A Talk Through One Minibinder, Substitution by Substitution

Our target today is the peptide-methionine (R)-S-oxide reductase from Trichuris, a worm enzyme of the family that turns oxidized methionine back into methionine. Here is the sequence we are working against.

Target: MMASNSTAGNPPSEDSLRKANKVSQLTLEEWKQRLTAEQFEVTRNSATEKPFSSPLCDFYEEGTYACVCCGTILFSSKSKFHSGCGWPAFSEAFNEGNIEKRPDYSHDMVRTEIICKTCHAHLGHVFDDGPKPTGIRYCINGVAMDFIPKQKPNANKEA

The binder is a small protein of 77 residues, and this is where it begins.

Starting design: MIKIEELKEKLKKAKNKEELEKIAKEFGLKLVNENIIEDKFYDIVVKEMKDKDGKKYLGVAINEEHHELGSILFEIQ

Co-folded model of the target and the binder:
Amino acid sequence: MMASNSTAGNPPSEDSLRKANKVSQLTLEEWKQRLTAEQFEVTRNSATEKPFSSPLCDFYEEGTYACVCCGTILFSSKSKFHSGCGWPAFSEAFNEGNIEKRPDYSHDMVRTEIICKTCHAHLGHVFDDGPKPTGIRYCINGVAMDFIPKQKPNANKEA
Amino acid sequence: MIKIEELKEKLKKAKNKEELEKIAKEFGLKLVNENIIEDKFYDIVVKEMKDKDGKKYLGVAINEEHHELGSILFEIQ
């Protein structure tokens, strides 16, 4: 019944958990309505944004980077570094369990594609030429991510 | 002083890593990071970048129709 809502102290509703699970099963048409054209082409159709086109490319504010499709946290500003590659670059994932890696044989090369594990959005690629200590470079399309700023403690309203 | 627009135009015309290295030496650029996936350049996009401390960099993205073929990061003064 629709009116069987929980009261204070109860865990998240079963409907809330179902909505999270259903994000991974949306159709391409549903994604097309949710996303901008560029977000859709990159995340659902495996396109790559133009190099240096994202405001996140030269962006180093404190916070986290979430999948634009499903909100899964993918990277932290703590691992973001300056690369010449033309896309946002990270030296490690926020949580390796949130991403999937698979081979990409396009253009007669073997590269490793990075995919959001929750909703299977195409994110970019990973390389082994990154900075120490990880040696890893996650090269991720900026349009595939939403930046979530680190929340500041409540500030006093002093002049 | 480095004439950044002249430098960017030269970098965009480079056809391989050797040509980029010659330009870097001519302009006194310091190599910070380099990854060349294929030594055959189609499109080069060059962007001036700054970090939080105001240190300047020149990012050189080498690609083919937005497909990464390589990248270089130079420090500039």

Let me walk you around the starting interface. On the binder's strands, V45, K47 and A61 gather against the target's F52, with N63 beside them on P51. M49 lies against D58 and H82, and L73 touches H82 and S83. In a loop, the side chain of H66 hydrogen-bonds to the backbone of T48 and rests along T48, E49, K50 and P51. The next strand brings H67 to H107, E68 to W87, F127 and a salt bridge with R137, and S71 to C85. At the other edge, N35 hydrogen-bonds to D129, I37 meets F127, E38 meets M109, and K52 meets Y60. The structures and the binding effects I describe are all computed, not measured; they are plausible, but they remain predictions. I'll call the best design so far the template, and each candidate is compared with it.

Our opening candidate carries N33K and N63L. The effect of this pair on binding is predicted to be detrimental, so the template stays as it is. In the template, N33 only grazes the target's D129, while N63 sits against P51. The model gives no reliable placement for either new side chain. N63L trades a polar amide for a greasy side chain, which may suit this edge poorly, but the two substitutions came together and neither can be blamed alone.

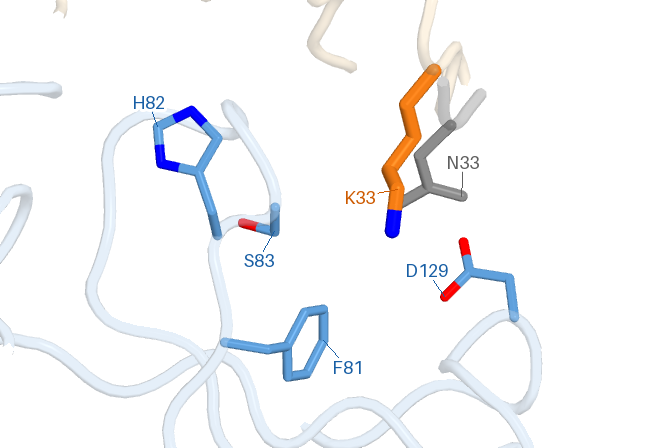
Close-up of N33K, with the old side chain in gray, the new one in orange, and the target's F81, H82, S83 and D129 in blue. Throughout, dashed lines are the polar contacts of just the one model drawn; the text follows the consensus of the predictions, so the two can differ.

Next come A61S, E68D and S71Q, all on the binder's strands. With these three installed, the binder is predicted to prove an inferior binder, and the template is kept. Before the change, A61 touches F52, E68 pairs with R137 while lying on W87 and F127, and S71 meets C85. Afterwards, none of the three new residues has a trustworthy position. D68 keeps the negative charge on a shorter side chain, so reach may matter here, though the trio doesn't let us separate the effects.

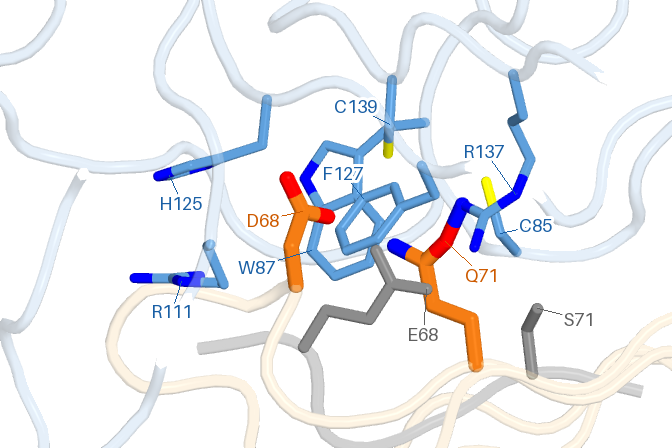
Close-up of S71Q and E68D, with the target's C85, W87, R111, H125, F127, R137 and C139.

Now consider K52Q, A61W and S71E. Against the target, this variant is predicted to perform worse than the template, which therefore carries on unchanged. The starting K52 lies against Y60, A61 against F52, and S71 against C85. The replacements have no dependable modelled contacts. Two small side chains, A61 and S71, have become much larger ones, and crowding is a reasonable suspicion. K52Q also removes a positive charge, and nothing here tells us which change costs the most.

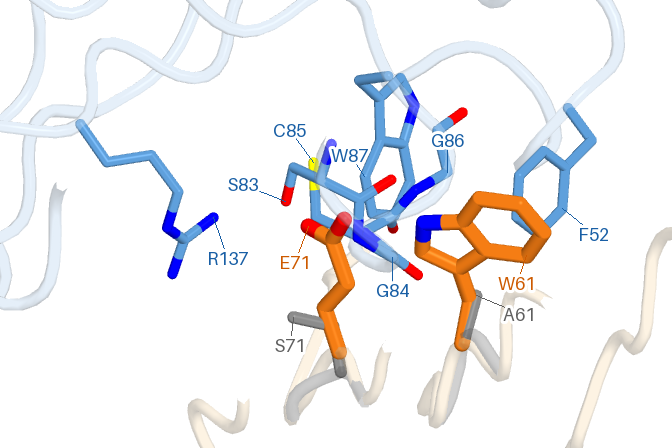
Close-up of A61W and S71E, laid onto the earlier design's pose, with the target's F52, S83, G84, C85, G86, W87 and R137.

The following candidate pairs E68I with S71T. It seems that this pair, when placed in the template, is unfavorable to predicted binding, so neither substitution is carried forward. E68 had offered a negative charge to the target's R137 and had lain against W87 and F127. Isoleucine can offer R137 no charge, which probably contributes to the loss. S71T is a gentler change beside C85, but neither new side chain is placed with confidence, and their shares can't be divided.

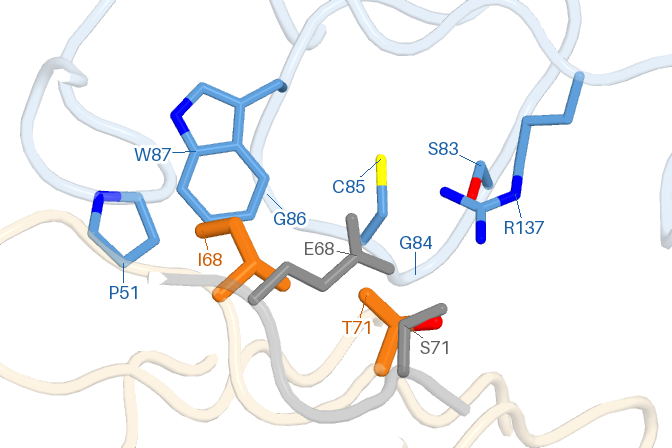
Close-up of E68I and S71T, laid onto the earlier design's pose, with the target's P51, S83, G84, C85, G86, W87 and R137.

Let's talk about H66N, a single substitution in the binder's loop. It is predicted to help binding to the target, and N66 enters the template. The histidine had hydrogen-bonded to the backbone of T48 and touched T48, E49, K50 and P51. Asparagine keeps that hydrogen bond and still touches T48 and K50, but gives up E49 and P51. Elsewhere, the binder's M49 now also reaches F52. My inference is that a smaller polar side chain can do the essential job here, since the hydrogen bond survives.

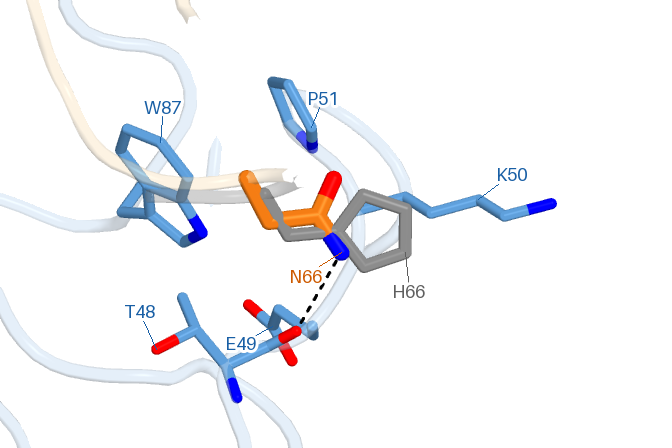
Close-up of H66N, with the target's T48, E49, K50, P51 and W87.

On that new template we place E34K, N66H and H67E, which puts histidine back at position 66. Bearing these substitutions, the binder is predicted to bind the target far more strongly, and all three are carried forward. The restored H66 keeps the hydrogen bond to T48's backbone and recovers E49 and P51. At position 67, histidine had hydrogen-bonded to H107; glutamate stays against H107, hydrogen-bonds to T48 and forms a salt bridge with R111. That opposite-charge pairing is a likely contributor. Position 34 has no steady contact before or after, and the gain belongs to the set, not to any one member.

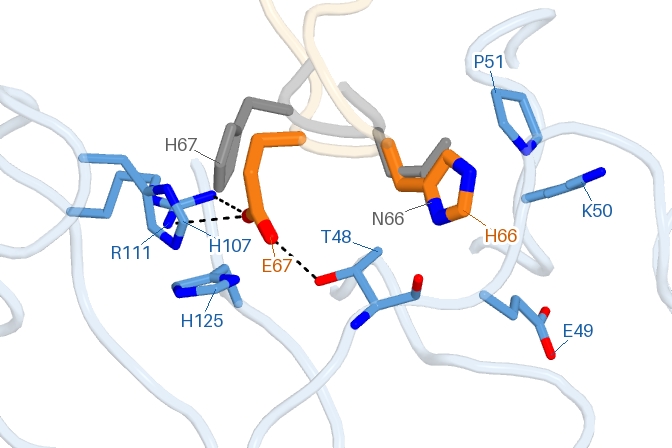
Close-up of N66H and H67E, with the target's T48, E49, K50, P51, H107, R111 and H125.

Our next candidate is M49E alone. The effect of M49E on binding is predicted to be strongly detrimental, and the template keeps its methionine. M49 sits in the middle of a strand, against the target's F52, D58 and H82. Glutamate at this point has no settled modelled position. It replaces a nonpolar side chain with a negative one close to the acidic D58, and in this setting that is probably a burden.

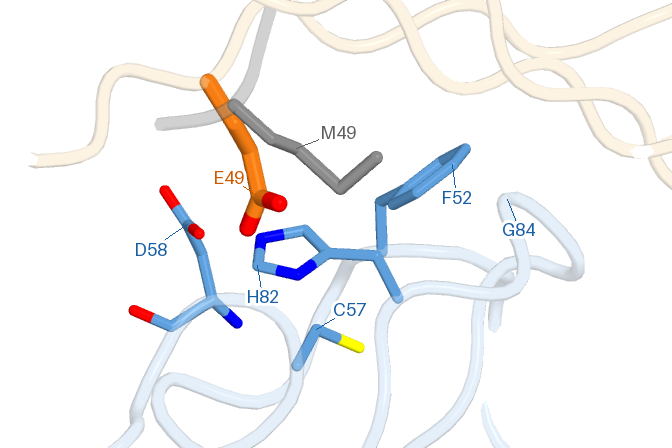
Close-up of M49E, laid onto the earlier design's pose, with the target's F52, C57, D58, H82 and G84.

Then we have K40R, E67D and E68V. With these installed, the binder is predicted to prove a far inferior binder, so the template holds. K40 has no steady contact in the template. E67 works with T48, H107 and R111, while E68 lies on W87 and pairs with R137. The variant offers no reliable view of the new contacts. Valine can't supply the charge that faced R137, which may explain part of the damage, but E67D shortens the neighboring acid at the same time.

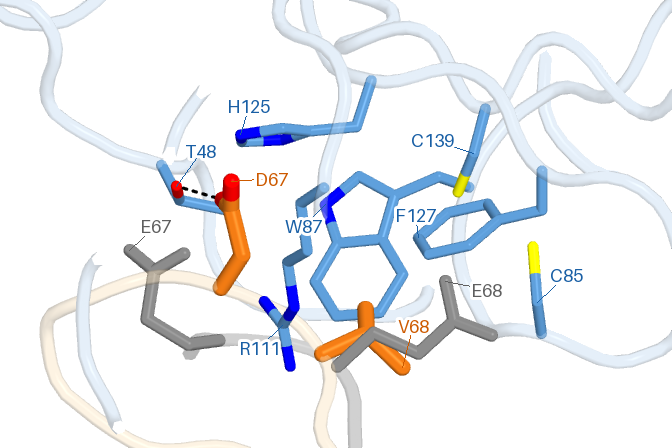
Close-up of E67D and E68V, with the target's T48, C85, W87, R111, H125, F127 and C139.

The same strand is altered again in M49Q, E67Y and E68N. Against the target, this variant is predicted to perform far worse than the template, and nothing is carried over. The template's M49 covers F52, D58 and H82, and its two glutamates face R111 and R137. None of the replacements settles convincingly. Both acids opposite those arginines are gone, and losing that charge pairing is a sensible suspect, though M49Q may add its own cost.

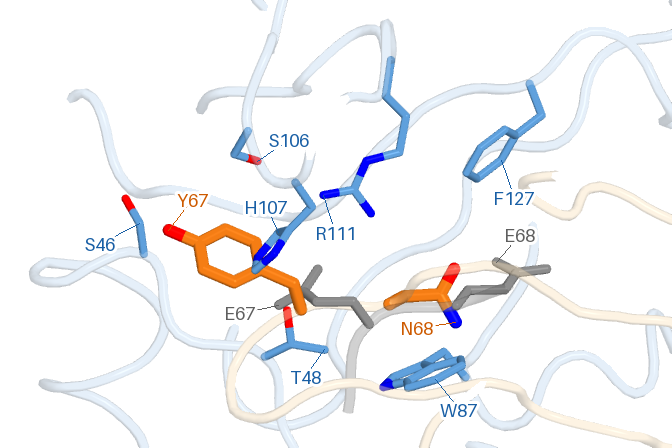
Close-up of E67Y and E68N, with the target's S46, T48, W87, S106, H107, R111 and F127.

Here is N33K again, this time by itself. It seems that N33K, when placed in the template, is unfavorable to predicted binding, and asparagine stays. N33 makes no steady contact with the target. K33 lightly brushes F81 and D129. On charge alone, lysine near the acidic D129 sounds attractive, so these contacts don't explain the loss. A slight touch between opposite charges is evidently no guarantee.

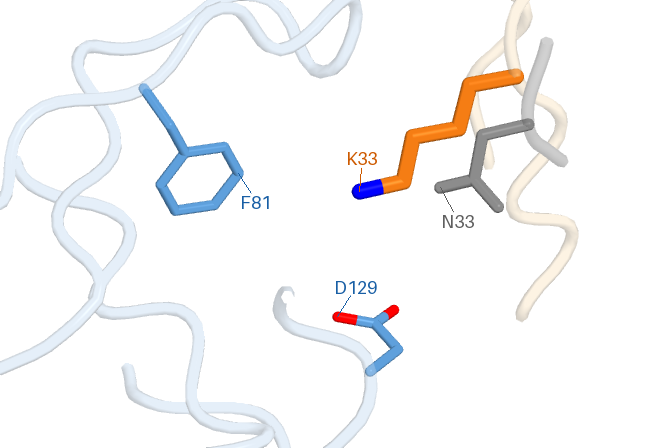
Close-up of N33K, with the target's F81 and D129.

Let's talk about E68D, now isolated from any companions. It is predicted to hurt binding to the target by a wide margin, so E68 remains in the template. What makes this candidate instructive is how little appears to change: aspartate still lies against W87 and still forms the salt bridge with R137. The listed contacts therefore don't account for the drop. Aspartate is shorter than glutamate, and perhaps it keeps those partners only at some cost, but that is a guess.

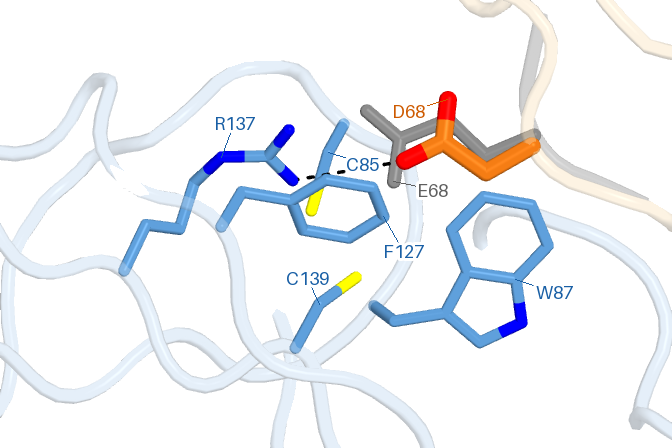
Close-up of E68D, with the target's C85, W87, F127, R137 and C139.

The next pair is V60Y and L69T. Bearing these substitutions, the binder is predicted to bind the target far less strongly, and the template is retained. V60 makes only light contact with F52 and G84, while L69 sits against M109. Neither new side chain has a firm modelled location. Threonine is smaller and more polar than leucine, so it likely offers M109 a poorer nonpolar partner. V60Y adds considerable bulk, and its share of the loss is unknown.

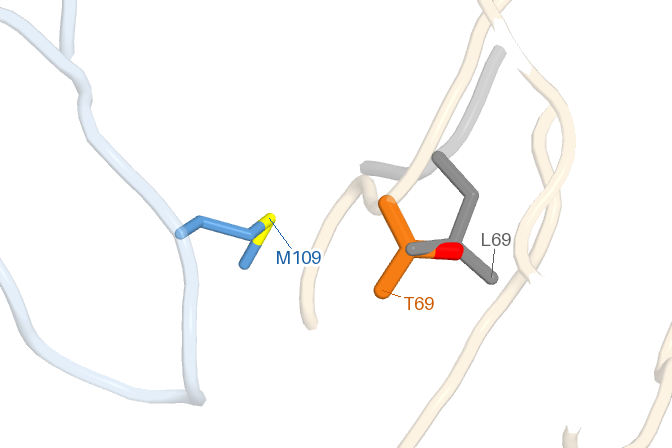
Close-up of L69T, with the target's M109.

Now a glycine: G59E. The effect of G59E on binding is predicted to be strongly detrimental, and the template keeps G59. That glycine sits on a strand and just grazes F52 and G84. Glutamate finds no convincing place there. The change puts a long, charged side chain where there was none, and lack of room is the simplest inference.

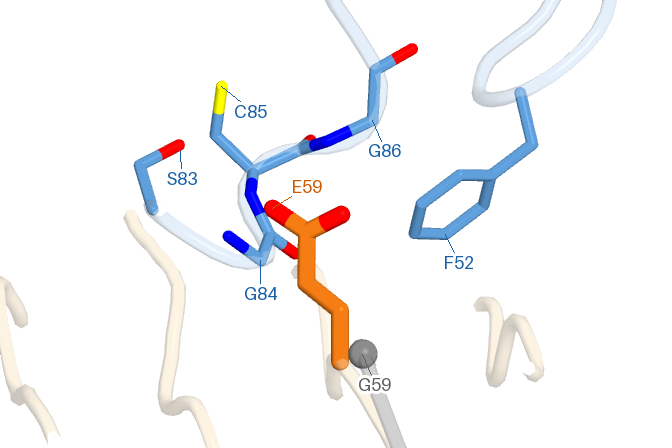
Close-up of G59E, laid onto the earlier design's pose, with the target's F52, S83, G84, C85 and G86.

Two familiar substitutions now come together: N33K and M49E. With both installed, the binder is predicted to prove a superior binder, and the pair joins the template. K33 lightly touches D129. E49 stays against F52, D58 and H82 and gains a hydrogen bond to H82, although its negative charge still lies near D58. Elsewhere, L73 loses its contact with S83. Each substitution alone was predicted to weaken this same template, so the benefit belongs to the combination. The hydrogen bond to H82 may help offset the awkward charge, but the contacts don't show why E49 needs K33.

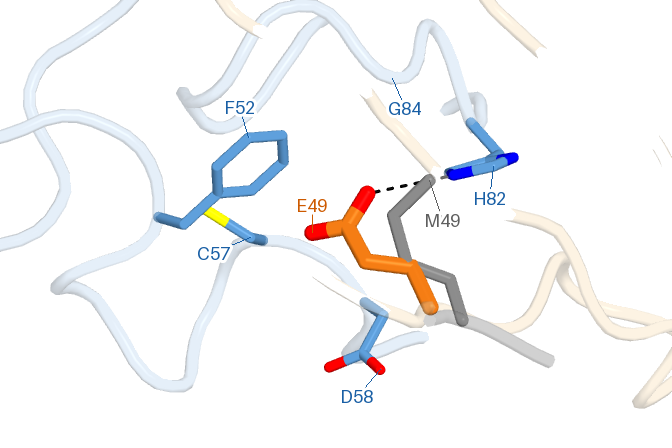
Close-up of M49E, with the target's F52, C57, D58, H82 and G84.

On the updated template we try E38R, in a binder loop. Against the target, the E38R variant is predicted to perform far worse than the template, and E38 stays. The glutamate rests against M109. Arginine reverses the charge and is larger, and the model can't position it dependably. The new size or charge may be poorly accommodated, but a single contact with M109 doesn't explain so large a loss.

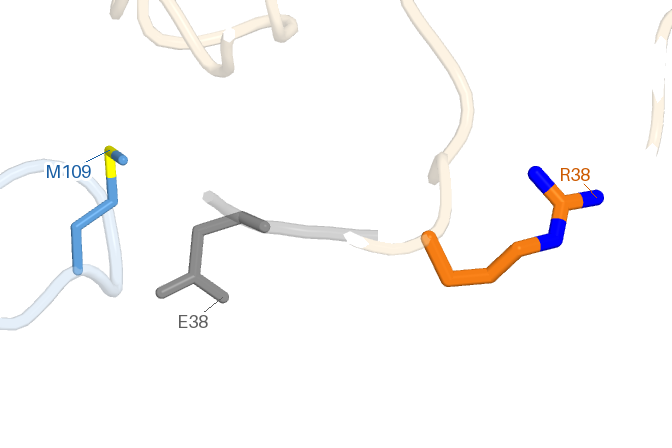
Close-up of E38R, laid onto the earlier design's pose, with the target's M109.

Consider D51F together with G59S. It seems that this pair, when placed in the template, is strongly unfavorable to predicted binding, so both original residues remain. D51 lies against H82, and G59 brushes F52 and G84. The model offers no secure contacts for either replacement. Phenylalanine is much bulkier than aspartate and carries no charge, so it may fit badly beside H82. Even the small serine could matter at position 59, but this pair can't tell us.

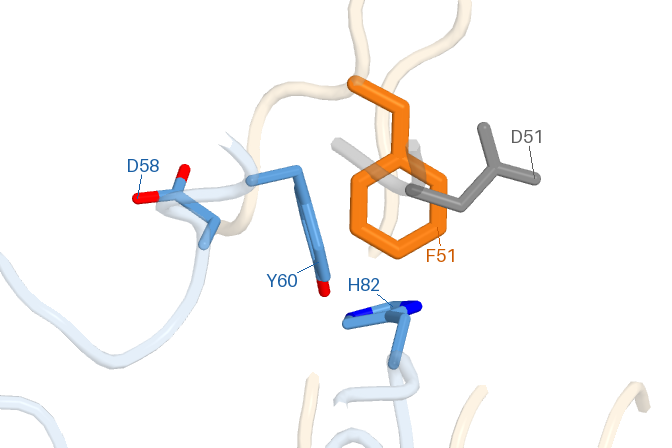
Close-up of D51F, laid onto the earlier design's pose, with the target's D58, Y60 and H82.

Let's talk about E49Y, K52R and S71L. Together they are predicted to hurt binding to the target badly, and the template is unchanged. E49 had its hydrogen bond to H82 and its contacts with F52 and D58; K52 lay on Y60, and S71 on C85. All three replacements lack a credible placement. Tyrosine and leucine are both bulkier than what they replace, so crowding is plausible. K52R keeps its positive charge, and its individual effect stays hidden.

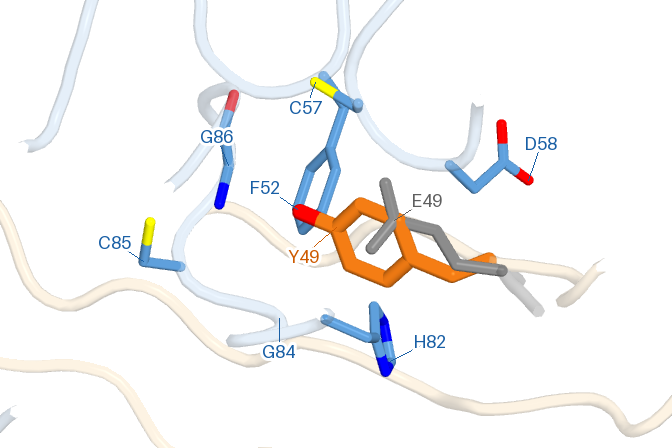
Close-up of E49Y, laid onto the earlier design's pose, with the target's F52, C57, D58, H82, G84, C85 and G86.

That completes the series. The best design overall is the one that took up N33K and M49E together, on top of E34K and H67E, with histidine at position 66 as at the start. It is predicted to bind far better than the starting design, and its modelled interface is a confident one.

Final design: MIKIEELKEKLKKAKNKEELEKIAKEFGLKLVKKNIIEDKFYDIVVKEEKDKDGKKYLGVAINEEHEELGSILFEIQ

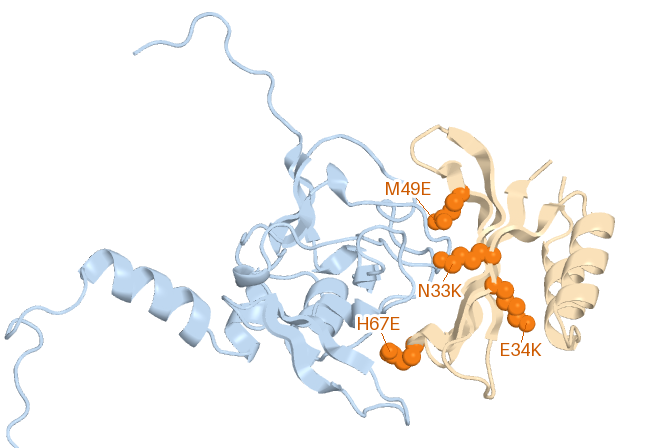
The whole final complex, with the target in pale blue, the binder in pale orange, and the side chains that differ from the start shown as orange spheres.

So what does this target want from a binder? Around T48, the predictions favor a polar side chain at binder position 66 that can hydrogen-bond to the target's backbone. Histidine and asparagine both manage it. Next door, they favor acids facing the target's arginines: E67 toward R111 and E68 toward R137. Position 68 is exacting, since even aspartate alone is costly while keeping its contacts. At 67, aspartate and tyrosine appeared only in losing combinations, so the preference for glutamate is less firmly established.

Around F52 and P51, the final design uses V45, K47, A61 and N63. The predictions lean toward keeping position 61 small, but serine and tryptophan there were tested only alongside other changes. V45 and K47 were never varied, so their contacts are suggestive and no more. G59 is better supported: glutamate alone is strongly disfavored, and serine fared badly in company. At S71, beside C85, every replacement tried belonged to a losing group, which makes serine the cautious choice.

Position 49, near F52, D58 and H82, depends on its surroundings. Methionine serves well in the earlier template, and glutamate is favored only together with K33. Toward M109, the predictions favor keeping E38 and avoiding arginine there, with L69 as a sensible nonpolar partner, though its replacement was never tested alone. K52 against Y60 and D51 against H82 also look worth keeping, with the same caution about grouped changes.

The broad advice is to match the target's arginines with glutamates of the right length, keep the T48 hydrogen bond, and avoid bulk where the binder is small. And test substitutions both alone and together, because K33 and E49 show that two predicted losses can combine into a predicted gain.